Designing a minibinder against a NinB-like phage protein from Yersinia

The site on this NinB-like phage protein from Yersinia posed a mixed chemical problem. Its largely helical surface placed aromatic side chains among glutamates and asparagines, so a binder had to cover nonpolar groups while accommodating charged and polar neighbours.

Target sequence: MDKQKYLLLNESIRQNAIAAIRNTPLDLKSPKEVIIQEPKRSLPQNNKMWPLLNDIAEQVYWHGVKYSKEDWKDLITDLVAENNKQERRQAPGITGGYVRFGHRTSQMRKSEMVEIIEAAYWFGTEHNVKFGAIAQREVEWANRWGNTPCDKGKAA

Starting binder, 86 residues: GDEFDELEEMPLNSRRGIFRAFLRSVRLFQRARFRGSRRDLRRVRRFVRRLQRRLAALRRNTRRQRNLAQMLRRFAARVRRAIAAQ

Modelled complex:
């Protein structure tokens, strides 16, 4: 059974979500859960950062080393997470010390993907990366849907 | 409102808000540069100067503050060079 998802954009959708909760049977052996969160990125959104990261990986030597696009994903997501005061995922090592993990992007929120794309664009611009047409389209997407204007400037 | 109006309305009362506004301005800078728009480049320059002032006004000396200030200084220099190249 697939999850029921409601994107709470208006009161009609909100009422449909409420009705779904009310109509869900209670079962102590197989309980249902309700999760309210930002929409997770879609499958096309999961791919939106990679054109930029690939362009960076092909063109930038970072302190004398050329890194993969996957390494650049970790570097750029760490920049964004550090700026947002998000703790890095880490665990104690089996033989001592700590192991720091890369940030997961398969479950990343739309707003986080937007910020990563914009950060990658800044970094590439700073390092004279020439972004291809596909990367440029993803930057335009990020800018268009980054922060939604609160009232479109119509306040009196 | 155009994209510059939206940019100028972003909240700038925190380091995080300033960081996001900075990132958003980079695309407008590149577009202004590719179009040869002196007016739009000056709007970016004015906005970056505003970001630098708002960041300084937070009166914090954390690593994150210093890093963002350095990023803004480098970007400001790039904007100045683009204006001079017209």
């Amino acid at each position: 059974m697939d999850k029921q998802k409601y994107l709470l954009l208006n009161e009609s959708i909100r009422q449909n979500a409420i009705a779904a909760i009310r109509n869900t049977p209670l079962d102590l052996k197989s309980p249902k859960e309700v999760i309210i969160q930002e929409p997770k990125r879609s499958l096309p959104q999961n791919n939106k950062m990679w054109p930029l990261l690939n362009d960076i990986a092909e063109q930038v030597y970072w302190h004398g080393v050329k890194y993969s696009k996957e390494d650049w994903k970790d570097l750029i997501t760490d920049l964004v997470a550090e700026n947002n005061k998000q703790e890095r995922r880490q665990a104690p090592g089996i033989t001592g010390g700590y192991v720091r993990f890369g940030h997961r992007t398969s479950q990343m929120r739309k707003s986080e993907m937007v910020e990563i794309i914009e950060a990658a664009y800044w970094f590439g611009t700073e390092h004279n990366v020439k972004f291809g047409a596909i990367a440029q389209r993803e930057v335009e997407w990020a800018n268009r849907w980054g922060n939604t204007p609160c009232d479109k400037g119509k306040a009196a | 409102g155009d994209e510059f109006d939206e940019l100028e309305e972003m909240p700038l009362n925190s380091r995080r808000g300033i960081f996001r506004a900075f990132l958003r301005s980079v695309r407008l800078f590149q577009r202004a540069r590719f179009r040869g728009s002196r007016r739009d480049l000056r709007r970016v320059r004015r906005f970056v100067r505003r970001l630098q002032r708002r960041l300084a006004a937070l009166r914090r000396n954390t690593r994150r503050q210093r890093n963002l200030a350095q990023m803004l200084r480098r970007f400001a220099a790039r904007v100045r060079r683009a204006i001079a190249a017209q």

All structures and effects described here came from computational prediction, and real binding may differ.

The binder initially met the target through its second and fourth helices. Each candidate was built on the running best and compared with it.

The first replacement, E6A, removed a glutamate in binder helix 1 that had no steady target contact. The modelled interaction got stronger, and this candidate became the running best. Ala6 had no steady contact either, but binder Arg16 gained a salt bridge to target Glu115, and binder Met71 reached target Leu79. Losing a negative charge may have suited the acidic site.

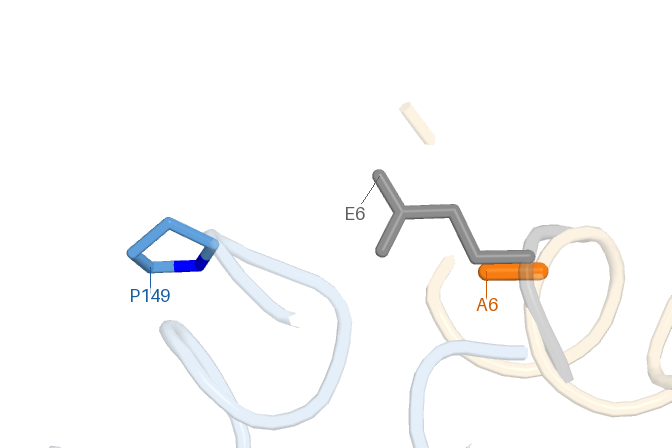
E6A near target Pro149, with the old side chain gray, the new one orange and target residues blue. Each close-up shows one of several predicted models, with close polar atoms joined by dashes; a bond that most other predictions lack is treated as absent in the text.

In helix 4, M71R replaced a methionine lying against target Leu79 and Trp122. The modelled interaction became much weaker, and no reliable binding arrangement emerged. A charged group was probably costly to bury between these nonpolar side chains.

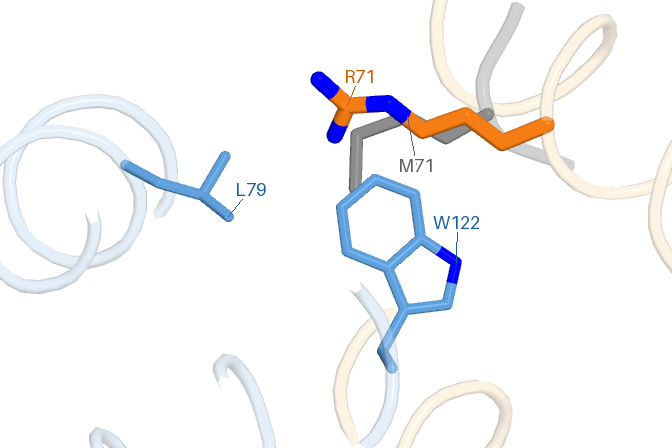
M71R with target Leu79 and Trp122.

R27Y changed a helix 2 arginine that touched target Val139 and Asn143 and formed a salt bridge with Glu140. The modelled interaction grew much stronger, making this the running best. Tyr27 lay against all three residues and target Tyr121, while binder Arg16 lost its salt bridge. A broad, rigid ring likely covered this patch better than a flexible charged chain.

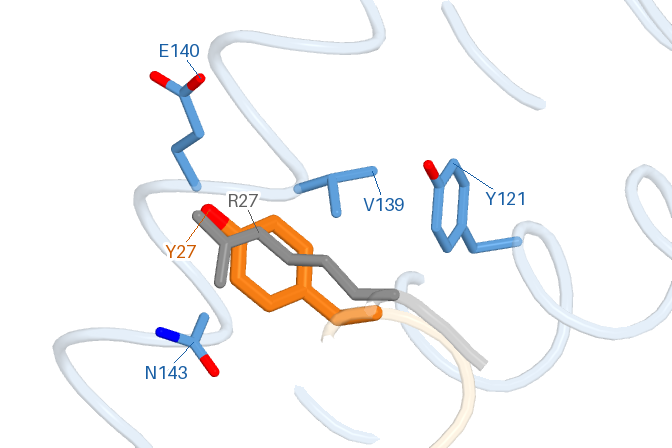
R27Y with target Tyr121, Val139, Glu140 and Asn143.

M71R/F75L altered two helix 4 residues: Met71, resting on target Trp122, and Phe75, which only grazed target Glu126. The result was a far weaker modelled interaction, with no dependable placement of the binder. M71R alone had done the same, so the effect of F75L could not be judged.

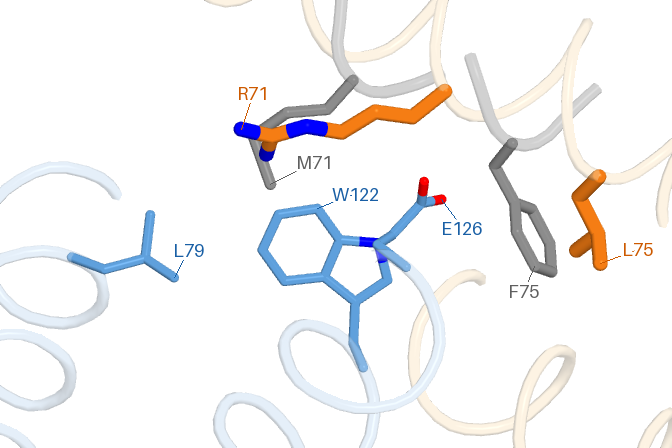
M71R/F75L with target Leu79, Trp122 and Glu126.

R15L replaced a helix 2 arginine that hydrogen-bonded to the backbone and side chain of target Asn83, close to the like charge of Lys85. The modelled interaction got weaker. Leu15 held no steady contact, and although binder Arg16 regained its salt bridge, binder Arg63 and Arg64 now sat near positive target residues. Leucine's inability to hydrogen-bond through its side chain was a likely cause.

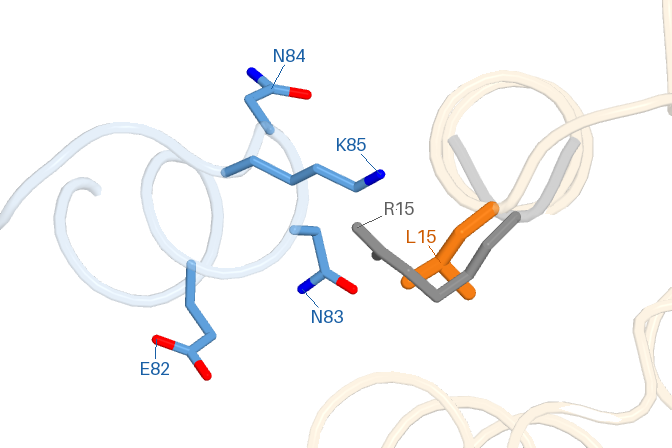
R15L with target Glu82, Asn83, Asn84 and Lys85.

The next candidate was E9A/Q30N. Glu9, in helix 1, lacked steady contacts, while Gln30, in helix 2, touched target Tyr121 and Thr125 and hydrogen-bonded to the latter. A stronger modelled interaction made this the running best. Ala9 still had no steady partner, but Asn30 hydrogen-bonded to both target residues; binder Arg16 lost a hydrogen bond to target Asn84. The shorter amide, the removed negative charge or both could have been responsible.

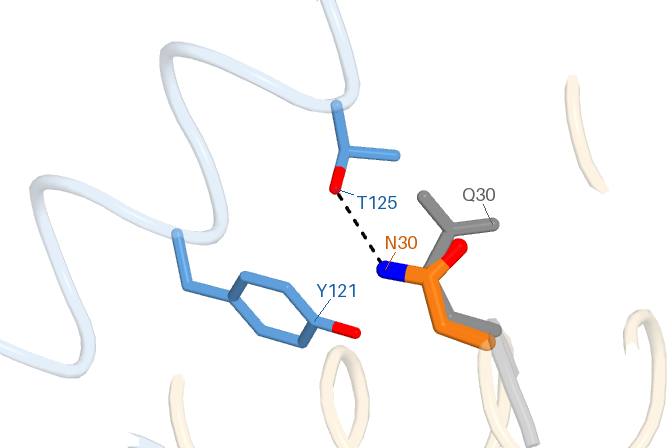
Q30N with target Tyr121 and Thr125.

R16L/L23K changed two helix 2 residues, Arg16 against target Asn84 and Leu23 against target Glu118, Ala119 and Trp122. The modelled interaction weakened sharply. The binder adopted a different position, with Lys23 on target Trp141 and Leu16 without a steady contact. Placing a charge at a central hydrophobic position was a plausible cause, though neither replacement was tested alone.

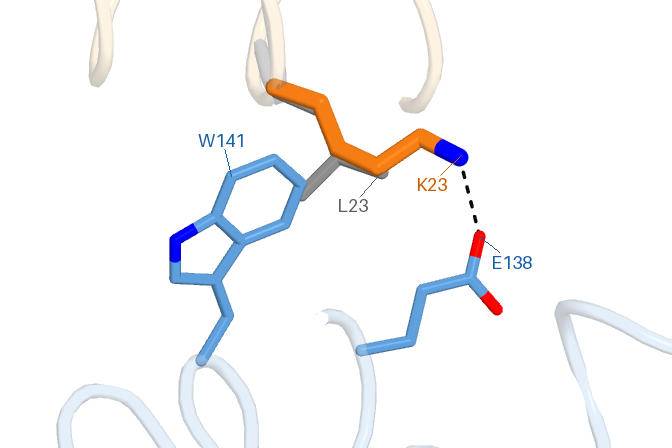
L23K with target Glu138 and Trp141, the old binder overlaid on the new pose.

R15Q returned to the arginine that hydrogen-bonded to the backbone and side chain of target Asn83. The modelled interaction stayed about the same, and the running best was retained. Gln15 kept the side-chain bond, while binder Arg16 and Tyr27 gained hydrogen bonds to target Asn84 and Glu140. Taken with the leucine result, this suggested that hydrogen bonding mattered more here than charge.

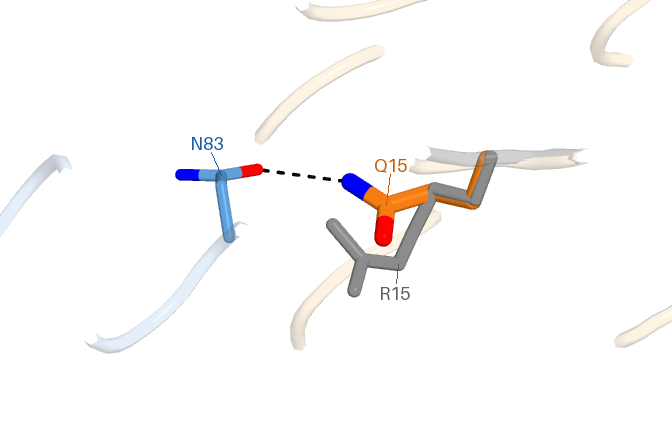
R15Q with target Asn83.

F29Y added a hydroxyl to a helix 2 ring that rested on target Thr125. This left the modelled interaction essentially unchanged. Tyr29 made the same contact, and its hydroxyl apparently found no target partner. The hydrogen bond from binder Tyr27 to target Glu140 reappeared, without evident benefit.

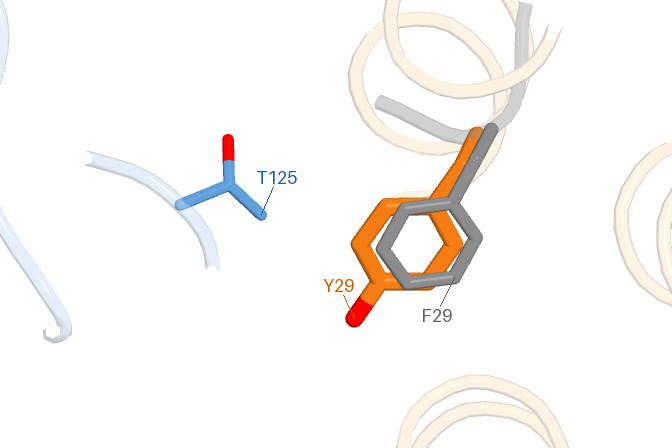
F29Y with target Thr125.

R64M replaced a helix 4 arginine that touched target Lys85 and held target Glu82 by a salt bridge and a backbone hydrogen bond. The modelled interaction hardly changed. Met64 lay against target Glu82 and Asn83, so either this packing compensated or the polar bonds had contributed little.

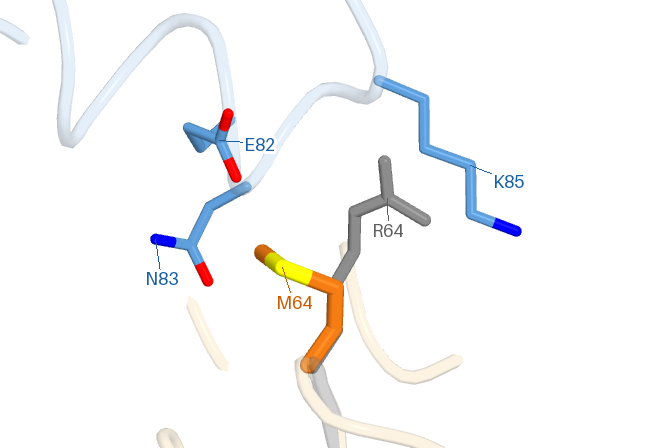
R64M with target Glu82, Asn83 and Lys85.

A6L/F29M changed Ala6, which by then touched target Asn147, and Phe29, on target Thr125. The modelled interaction was about as strong as before. Leu6 kept its contact, whereas Met29 only brushed the threonine. Both positions seemed tolerant, although opposing effects could have cancelled.

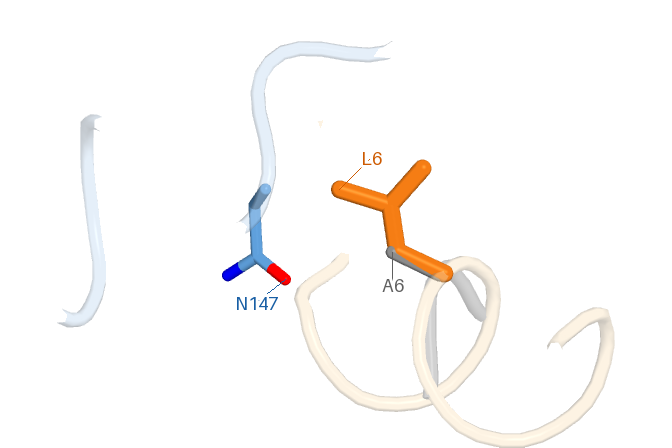
A6L with target Asn147.

With R64L, a branched hydrocarbon replaced the arginine that engaged target Glu82 and Lys85. No clear change in the modelled interaction followed. Leu64 simply rested on Glu82, again suggesting that the salt bridge was dispensable, perhaps because water competes well for exposed charges.

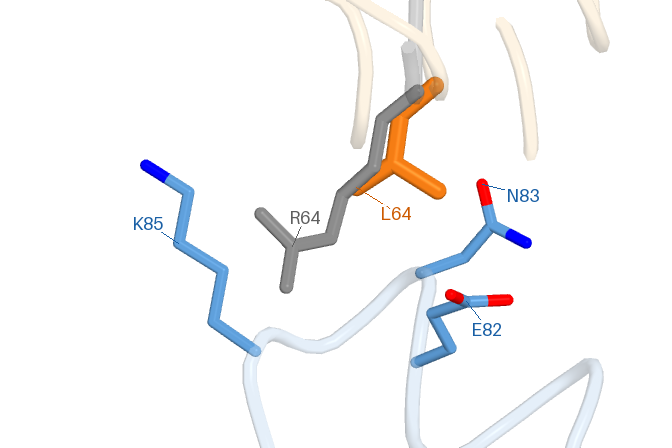
R64L with target Glu82, Asn83 and Lys85.

R24I replaced a helix 2 arginine that lay against target Glu118 and Gly146, forming a salt bridge with the first and a backbone hydrogen bond with the second. The modelled interaction got much weaker. Ile24 touched only target Asn147, and a regained salt bridge from binder Arg16 to target Glu115 did not compensate. Isoleucine probably lacked both the reach and the polar groups to link the two original partners.

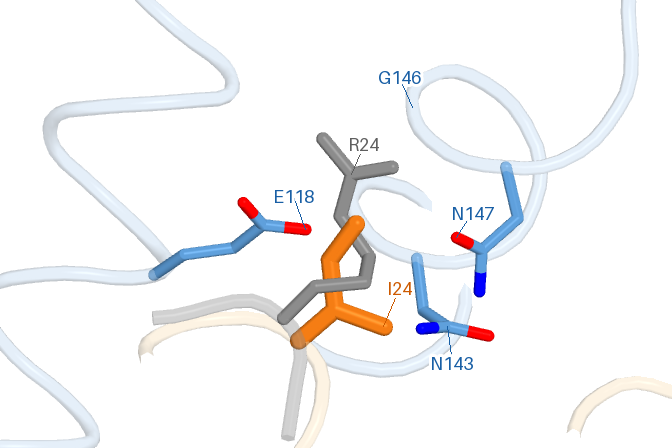
R24I with target Glu118, Asn143, Gly146 and Asn147.

V26L/N30F enlarged two helix 2 residues. Val26 sat against target Tyr121 and Trp122, and Asn30 hydrogen-bonded to target Tyr121 and Thr125. The modelled interaction was far weaker, and the binder could not be placed with confidence. Crowding around Tyr121 or the loss of hydrogen bonding could explain this, but the two replacements could not be separated.

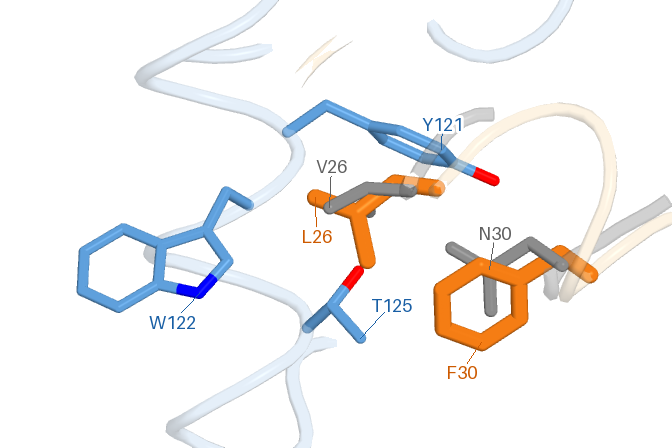
V26L/N30F with target Tyr121, Trp122 and Thr125.

R20Q neutralized a helix 2 arginine that by then made only glancing contact with target Glu115. The modelled interaction held roughly steady. Gln20 was just as marginal, suggesting that little depended on this charge.

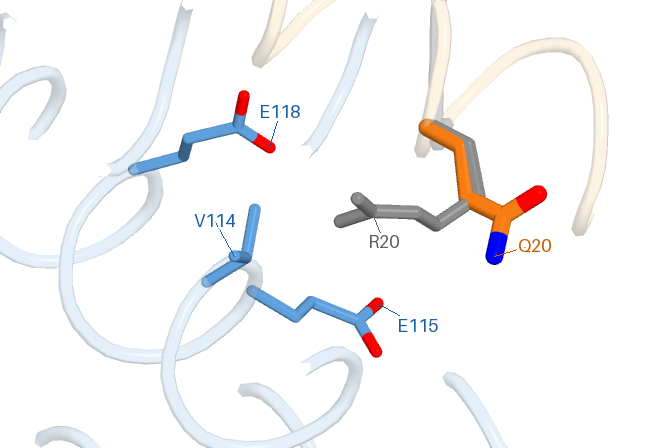
R20Q with target Val114, Glu115 and Glu118.

R64K exchanged the arginine beside target Glu82 and Lys85 for another positive residue. The strength of the modelled interaction remained similar. Lys64 kept only the backbone hydrogen bond to Glu82, and binder Phe19 reached target Leu79. Like methionine and leucine, lysine pointed to a permissive position.

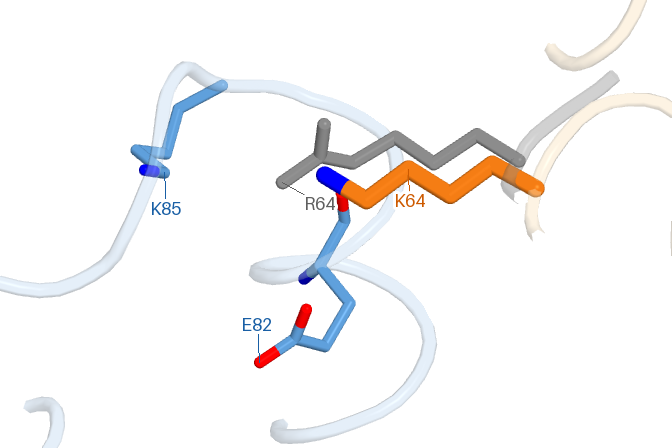
R64K with target Glu82 and Lys85.

The best design overall carried E6A/E9A/R27Y/Q30N. Its modelled interaction was much stronger than that of the starting binder, and its interface was predicted with confidence.

Final sequence: GDEFDALEAMPLNSRRGIFRAFLRSVYLFNRARFRGSRRDLRRVRRFVRRLQRRLAALRRNTRRQRNLAQMLRRFAARVRRAIAAQ

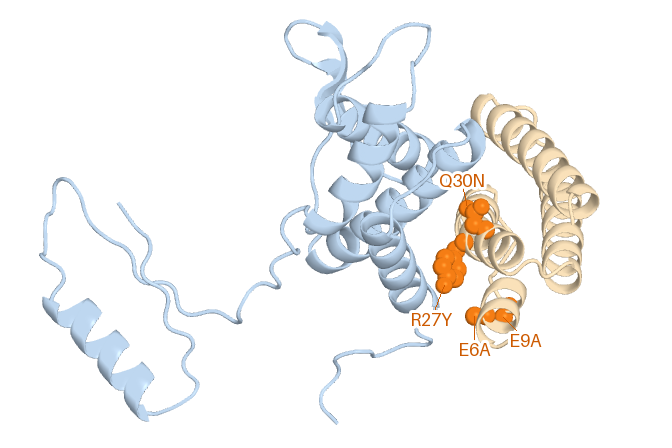
The final complex, with the target pale blue, the binder pale orange and the changed side chains as orange spheres.

The predictions favored a nonpolar centre, with binder Phe22, Leu23, Val26 and Met71 around target Trp122, and an aromatic Tyr27 over target Val139, Glu140 and Asn143. Around this they favored specific polar partners on the binder: Arg24 for target Glu118 and Gly146, a hydrogen-bonding side chain at position 15 for target Asn83, and, less certainly, a small amide at position 30 for target Tyr121 and Thr125. Binder Phe19, Phe22 and Arg78 also contacted the target but were never varied.

Binder positions 20, 29 and 64 accepted the alternatives tried, while neutral residues were preferred at position 6 and possibly 9. The predictions argued against arginine at 71 and against the aliphatic replacements at 15 and 24. On the evidence of paired replacements only, they also discouraged a charge at 23 and added bulk at 26 and 30.